The target is a PemK-like, MazF-like toxin from a type II toxin-antitoxin system of Alphaproteobacteria. The site on it combines strands near the N-terminus, neighbouring loops and the edge of a helix.

Target sequence: MAADVWRYPYLWHCQHGDGDTEGRKARPVAFVAVLPGKAEGTNLFILAITSPQPGRDRVAVGVPEIERRGAGLDAIPLWIIVDEYNHDILESSAYFEPGARIGAFSPSFHKKVMSAFMATVRAGQSKAIPRAD

The binder is a nanobody, starting from: QVQLVESGGGLVQAGGSLRLSCAASGFTFSRSRMGWYRQAPGKQRELVAAISSGGRTKYADFVEGRFTISRGNAKNTVYLQMNSLSVEDTAVYYCATLLAVTVGVLQWYWGQGTQVTVSS

Predicted starting complex, target first:
Amino acid sequence: MAADVWRYPYLWHCQHGDGDTEGRKARPVAFVAVLPGKAEGTNLFILAITSPQPGRDRVAVGVPEIERRGAGLDAIPLWIIVDEYNHDILESSAYFEPGARIGAFSPSFHKKVMSAFMATVRAGQSKAIPRAD
Amino acid sequence: QVQLVESGGGLVQAGGSLRLSCAASGFTFSRSRMGWYRQAPGKQRELVAAISSGGRTKYADFVEGRFTISRGNAKNTVYLQMNSLSVEDTAVYYCATLLAVTVGVLQWYWGQGTQVTVSS
């Protein structure tokens, strides 16, 4: 299973807490999971990719150079934030733009990111930001 | 296997109206998000309007209330009613949908487009 990398108007947990309902301009994100739902549609679990080094209070996975190049991302240090995510429903979403797909991470790197993400979920340390209206 | 076929484009005088249709097949239309996009020569493709599976709509700012997106689930068809057309609306109009094709992979599907030309 590969993790798609897209430009997406990610809404940070702190922005959502301030009452913002729209993300800023599109930024690189990883789809850590794309899960079929029954009646509600396809659930998307979306992680932010960021260039500023995260603070020590955040849980993040560094993006190796080979994965950065393979996914078509900028030639700068990048991290995937795994202690929060945007939750969207594909069929009802207003946030996807054509041509927004950047690339994909390898299956092995996706497995690493998924493992880190699931660890935050199991520890109760993952913050969900709903994007479905 | 996924097919989107636009129709209803043509030449129209400024201030006039057109109704575009997009016939869809090869996926579960009633559970899909559908959209209309346009591309004028030398410009980037841009959103015109989108409609969710539940019927919620979104419009680009430039639409300014002139266009209406709707869907006929029984006919597997999405529509764009365009009123008060101006020269700036001249473009190829595309129907599109974004589908989950495998676990972890999303893909856009596009129609071939229909030309709308607004003469002054």

Every structure and binding effect described here comes from prediction rather than measurement. Residues are numbered sequentially along each chain, not by an antibody scheme.

Initially, the binder's CDR3 lies against target W6, F31, L90 and F96, while CDR1 and CDR2 meet the target loop at E91 to S93. Each variant is compared with the reference, the best design so far.

## V105S and L106I

True or false: V105S with L106I strengthens binding to the target. True, predicted binding improves greatly, and this variant becomes the reference.

In CDR3, I106 keeps leucine's backbone hydrogen bond to target D4 and its packing against W6, F31 and L90, but trades L44 for F96. S105, like the valine before it, only grazes the target, while binder V103 gains a backbone hydrogen bond with target V34. This comparison alone cannot divide the credit.

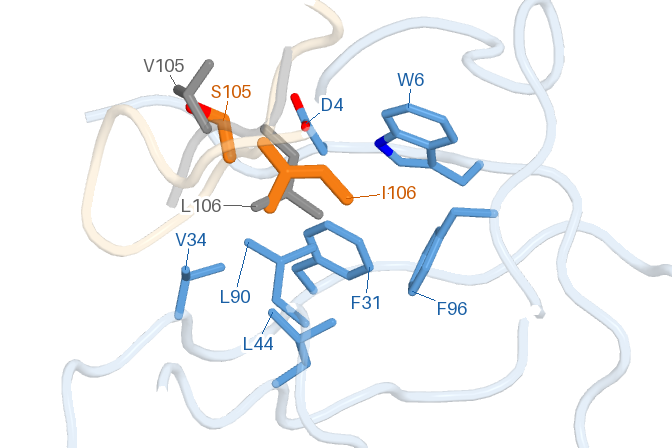
L106I and V105S near target D4, W6, F31 and F96, with old side chains gray, new ones orange and target residues blue. Only one of the repeated predictions is pictured each time, with dashes for its possible hydrogen bonds; the text goes by what most predictions agree on, which may be fewer bonds.

## R33P and R56N

Is the variant with R33P and R56N a poorer binder than the reference? Yes, it is predicted to be far poorer.

In CDR1, proline rests against target E91 as arginine does. In CDR2, R56N loses a faint contact with target D133. These small changes hardly explain the drop, though proline's rigid ring and missing amide hydrogen may disturb the binder's backbone.

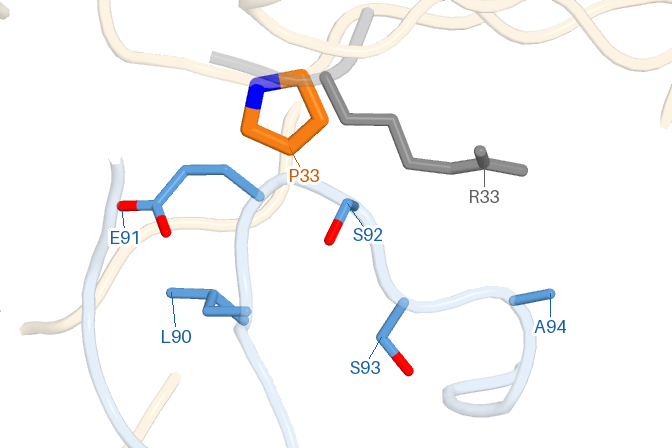
R33P beside target E91, S92 and S93.

## I106L

Should the I106L variant be considered a downgrade from the reference? Yes, the prediction is a downgrade.

Leucine keeps isoleucine's partners and adds target L44, and binder L98 regains a contact with target W6. More contacts, then, need not mean a better design. With S105 held constant, isoleucine is preferred, perhaps because branching near the backbone fits this hydrophobic patch better.

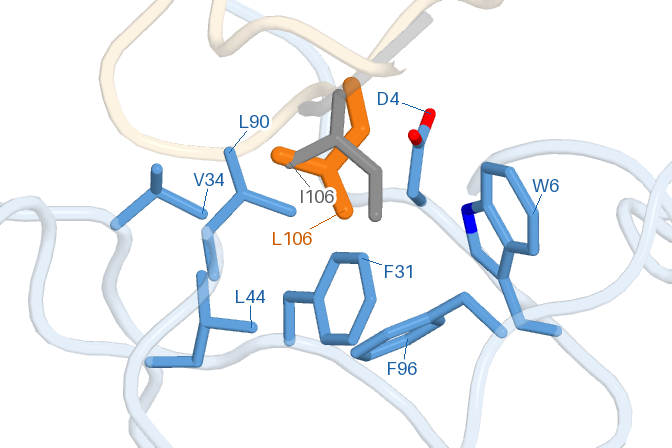
I106L among target W6, F31, L44, L90 and F96.

## S52K and S105E

True or false: with S52K and S105E, the binder no longer binds as well as the reference. False; it is expected to bind about as well, and neither edit is kept.

In CDR2, S52 only brushes target E91, whereas K52 hydrogen-bonds to the backbone of target S92 and forms a salt bridge with D133. E105 presses against target A2 and D4, bringing two negative charges together. A gain and a penalty may cancel, or both may be small.

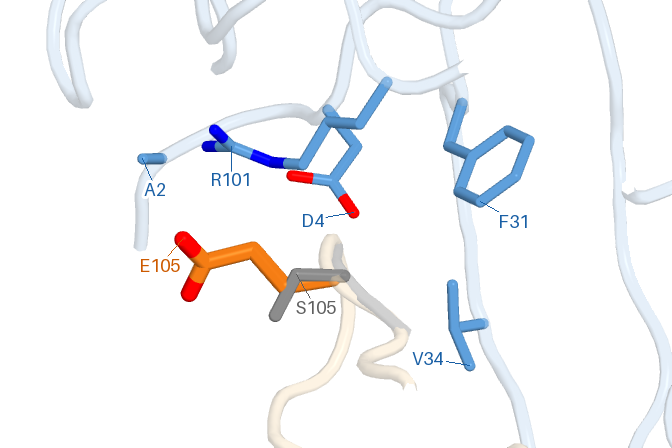
S105E near target A2 and D4.

## S105R and I106M

Is pairing S105R with I106M harmful or helpful? Very harmful, going by the prediction.

R105 leans on target D4 but also approaches the like charge of target R101. M106 retains isoleucine's contacts and reaches target L44, as leucine does. Repulsion, methionine's flexibility or both could be responsible.

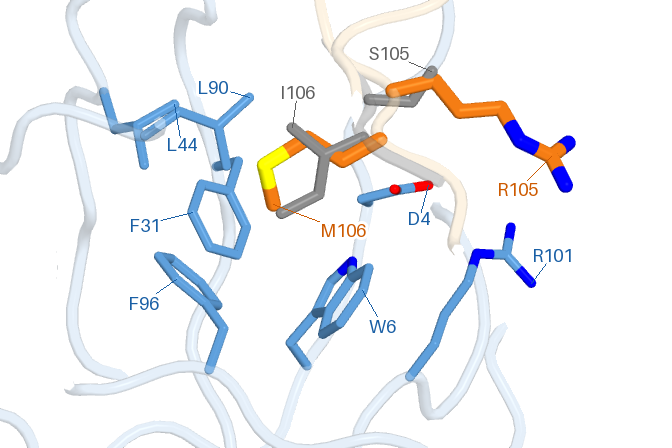
I106M and S105R with target D4, W6, L44 and R101.

## L99F and G104R

True or false: L99F with G104R strengthens binding. False; computed binding gets weaker.

Binder position 99, in CDR3, makes only slight contact with target L90 either way. R104 preserves glycine's backbone hydrogen bond with target D4, lies against M1, A2, A3 and H110, and hydrogen-bonds to H110. These gains do not explain the loss, which might come from partly burying a charge or from accommodating F99.

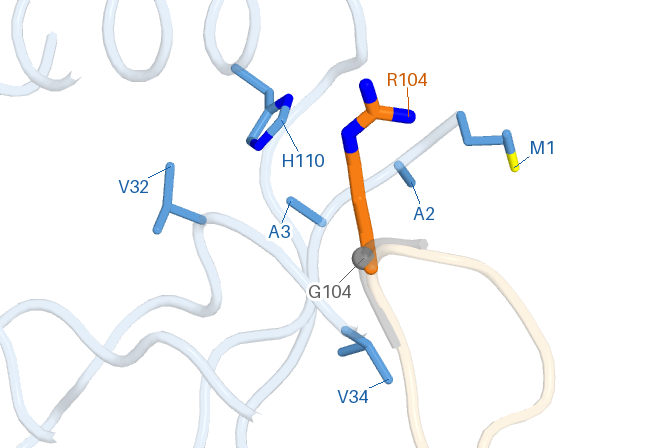
G104R beside target M1, A2, A3 and H110.

## S105N

Is the S105N variant a poorer binder than the reference? Yes, a poorer one as modelled.

Where serine skims target D4 and V34, asparagine sits against D4 and hydrogen-bonds to it. Polar groups must shed water to pair up, so the new bond may not repay its cost.

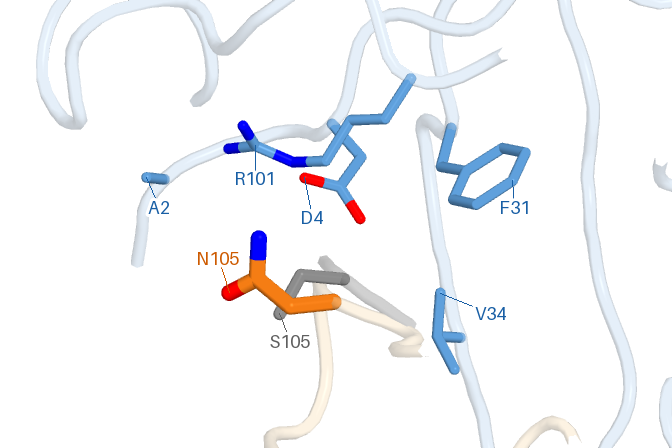
S105N near target D4 and V34.

## G104F

We would like to know whether the G104F variant counts as a downgrade. No, it is a predicted upgrade and becomes the reference.

F104 keeps the backbone hydrogen bond with target D4 and lays its ring against M1, A3 and H110. Binder I106 picks up target V34, while binder V103 lets go of target M1. Phenylalanine covers much the same surface as arginine at this position, which suggests that an uncharged ring suits this largely nonpolar spot.

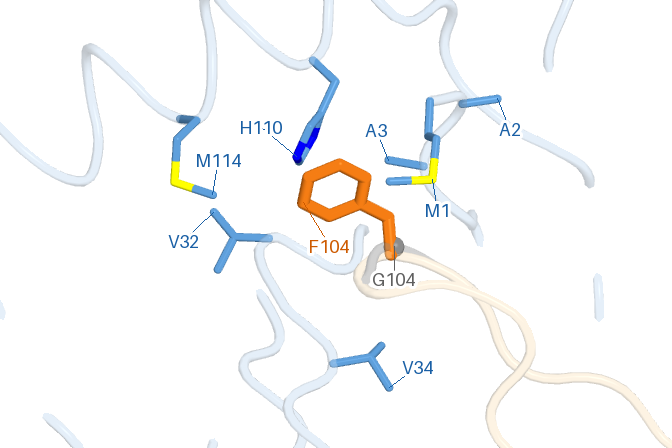
G104F with target M1, A3, H110 and M114.

## I106Q

True or false: with I106Q, the binder no longer binds as well as the reference. True, it is predicted to bind far less well.

The binder adopts a different pose, in which Q106 meets target H87 and P130 instead of D4, W6, F31, V34, L90 and F96. A polar amide is probably a poor match for the hydrophobic patch that isoleucine occupies.

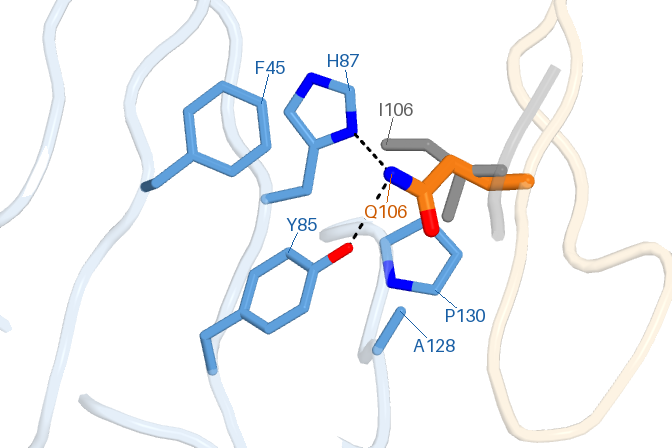
I106Q near target H87 and P130, with the old binder laid onto the new pose.

## K58D and L98V

Is K58D with L98V harmful or helpful? Harmful to predicted binding, apparently.

In CDR3, the shorter V98 still reaches target L90 but loses F96, and binder I106 slips away from target V34. In CDR2, position 58 reverses its charge while remaining at the fringe of target A94. Lost hydrophobic packing is a plausible cause, but the charge change cannot be excluded.

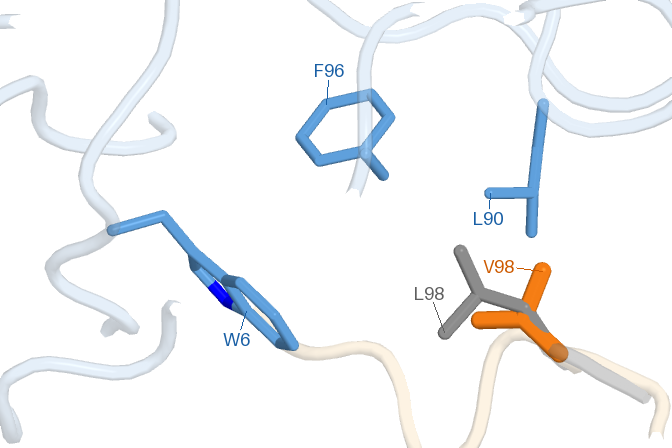
L98V beside target W6, L90 and F96.

## V103G

True or false: V103G strengthens binding. False; modelled binding is essentially unchanged, so valine stays.

G103 gives up the backbone hydrogen bond with target V34 and lightly touches M1 and A2. Binder I106 also loses V34. In possible compensation, binder F104 gains a backbone hydrogen bond with target A2 and contact with A33, and binder S105 hydrogen-bonds to target D4.

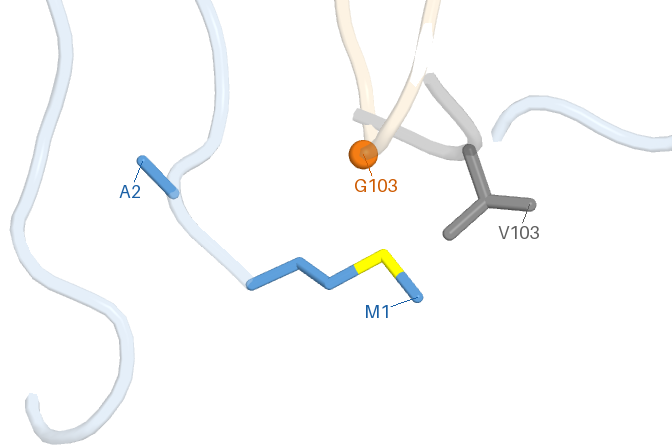
V103G near target M1 and A2, with the old binder laid onto the new pose.

## S52K

Is the variant with S52K alone a poorer binder than the reference? No, it is predicted to be equivalent, and the reference stands.

Lysine exchanges serine's glancing contact with target E91 for packing against S92, this time without the salt bridge to D133. A long, charged side chain seems to offer little here.

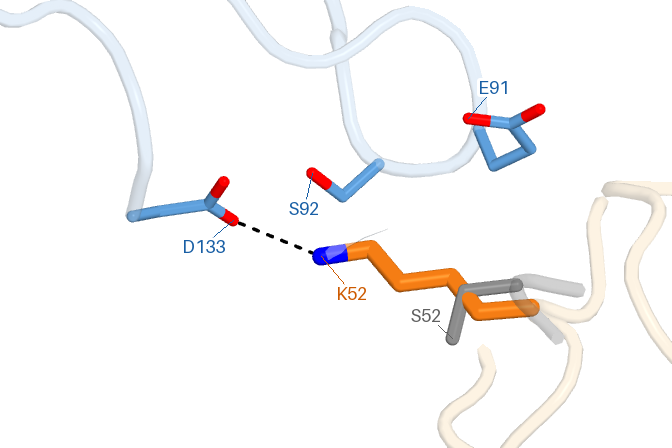
S52K with target E91, S92 and D133.

## R33K and V103G

Should we consider R33K with V103G a downgrade? No, it is computed to be essentially a lateral move and is not carried forward.

K33 keeps arginine's charge and its contact with target E91, and hydrogen-bonds to the backbone of target S93. G103 here retains the backbone bond with target V34. Both edits appear to preserve the roles of the residues they replace.

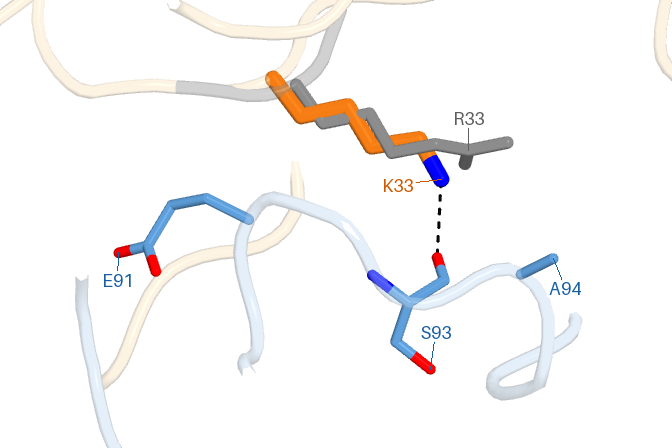
R33K beside target E91, S93 and A94.

## S52F

True or false: with S52F, the binder no longer binds as well as the reference. False; it is expected to bind better, and it becomes the reference.

Where serine scarcely reaches target E91, the ring lies along target S92, S93 and A94. Binder S53 gains packing and a backbone hydrogen bond with target E91, and binder R56 bonds to the backbone of target S92. A broad, rigid ring may seat CDR2 against this loop in a way that flexible lysine does not.

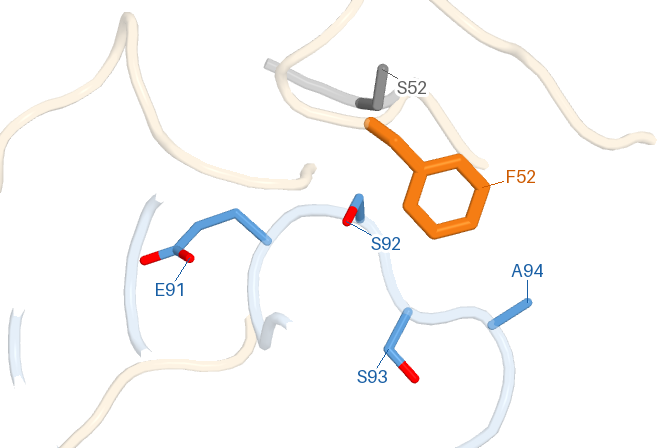
S52F along target E91, S92, S93 and A94.

## V103G alongside F52

With F52 in the binder, is V103G harmful or helpful? Neither, according to the prediction, so valine remains.

The backbone hydrogen bond with target V34 survives, although binder W108 loses its bond to the backbone of target E97. Again, the valine side chain looks dispensable.

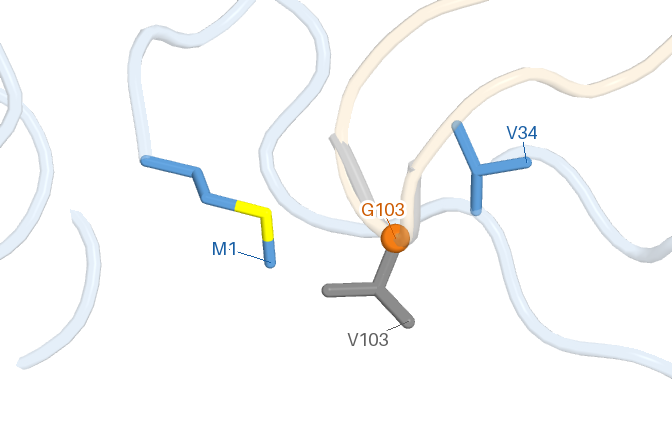
V103G near target M1 and V34.

## What the target wants

The best design carries S52F, G104F, V105S and L106I. It is predicted to bind far better than the start, with a confidently modelled interface.

Its sequence: QVQLVESGGGLVQAGGSLRLSCAASGFTFSRSRMGWYRQAPGKQRELVAAIFSGGRTKYADFVEGRFTISRGNAKNTVYLQMNSLSVEDTAVYYCATLLAVTVFSIQWYWGQGTQVTVSS

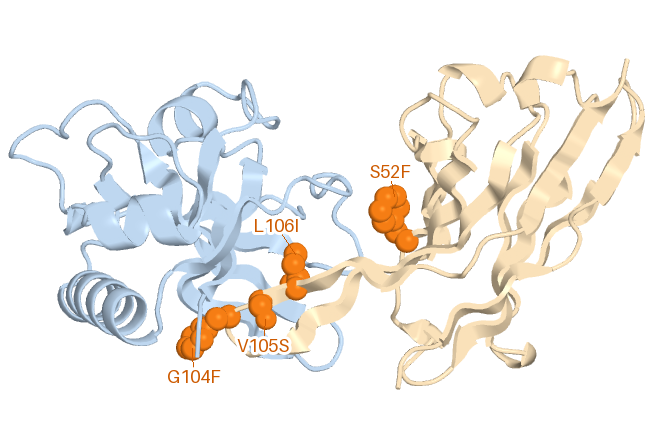
The whole final complex, with the target pale blue, the binder pale orange and the side chains from S52F, G104F, V105S and L106I as orange spheres.

The predictions favor a hydrophobic CDR3 held by backbone hydrogen bonds to target D4 and V34. At binder position 106, isoleucine suits the patch around target W6, F31, L90 and F96 better than leucine and far better than glutamine. Binder L98 and W108 border that patch, while framework Y37 and W110 rest on target P98. Phenylalanine is favored at binder position 104, against target M1, A3 and H110, and at binder position 52, along target S92 to A94.

Elsewhere on the binder, serine is preferred to asparagine at 105, glycine is tolerated at 103, and arginine or lysine serves at 33. The predictions argue most directly against a polar side chain at 106. They also caution against proline at 33, a shorter side chain at 98, methionine at 106 and arginine at 104 or 105, although each of those is seen only alongside another edit.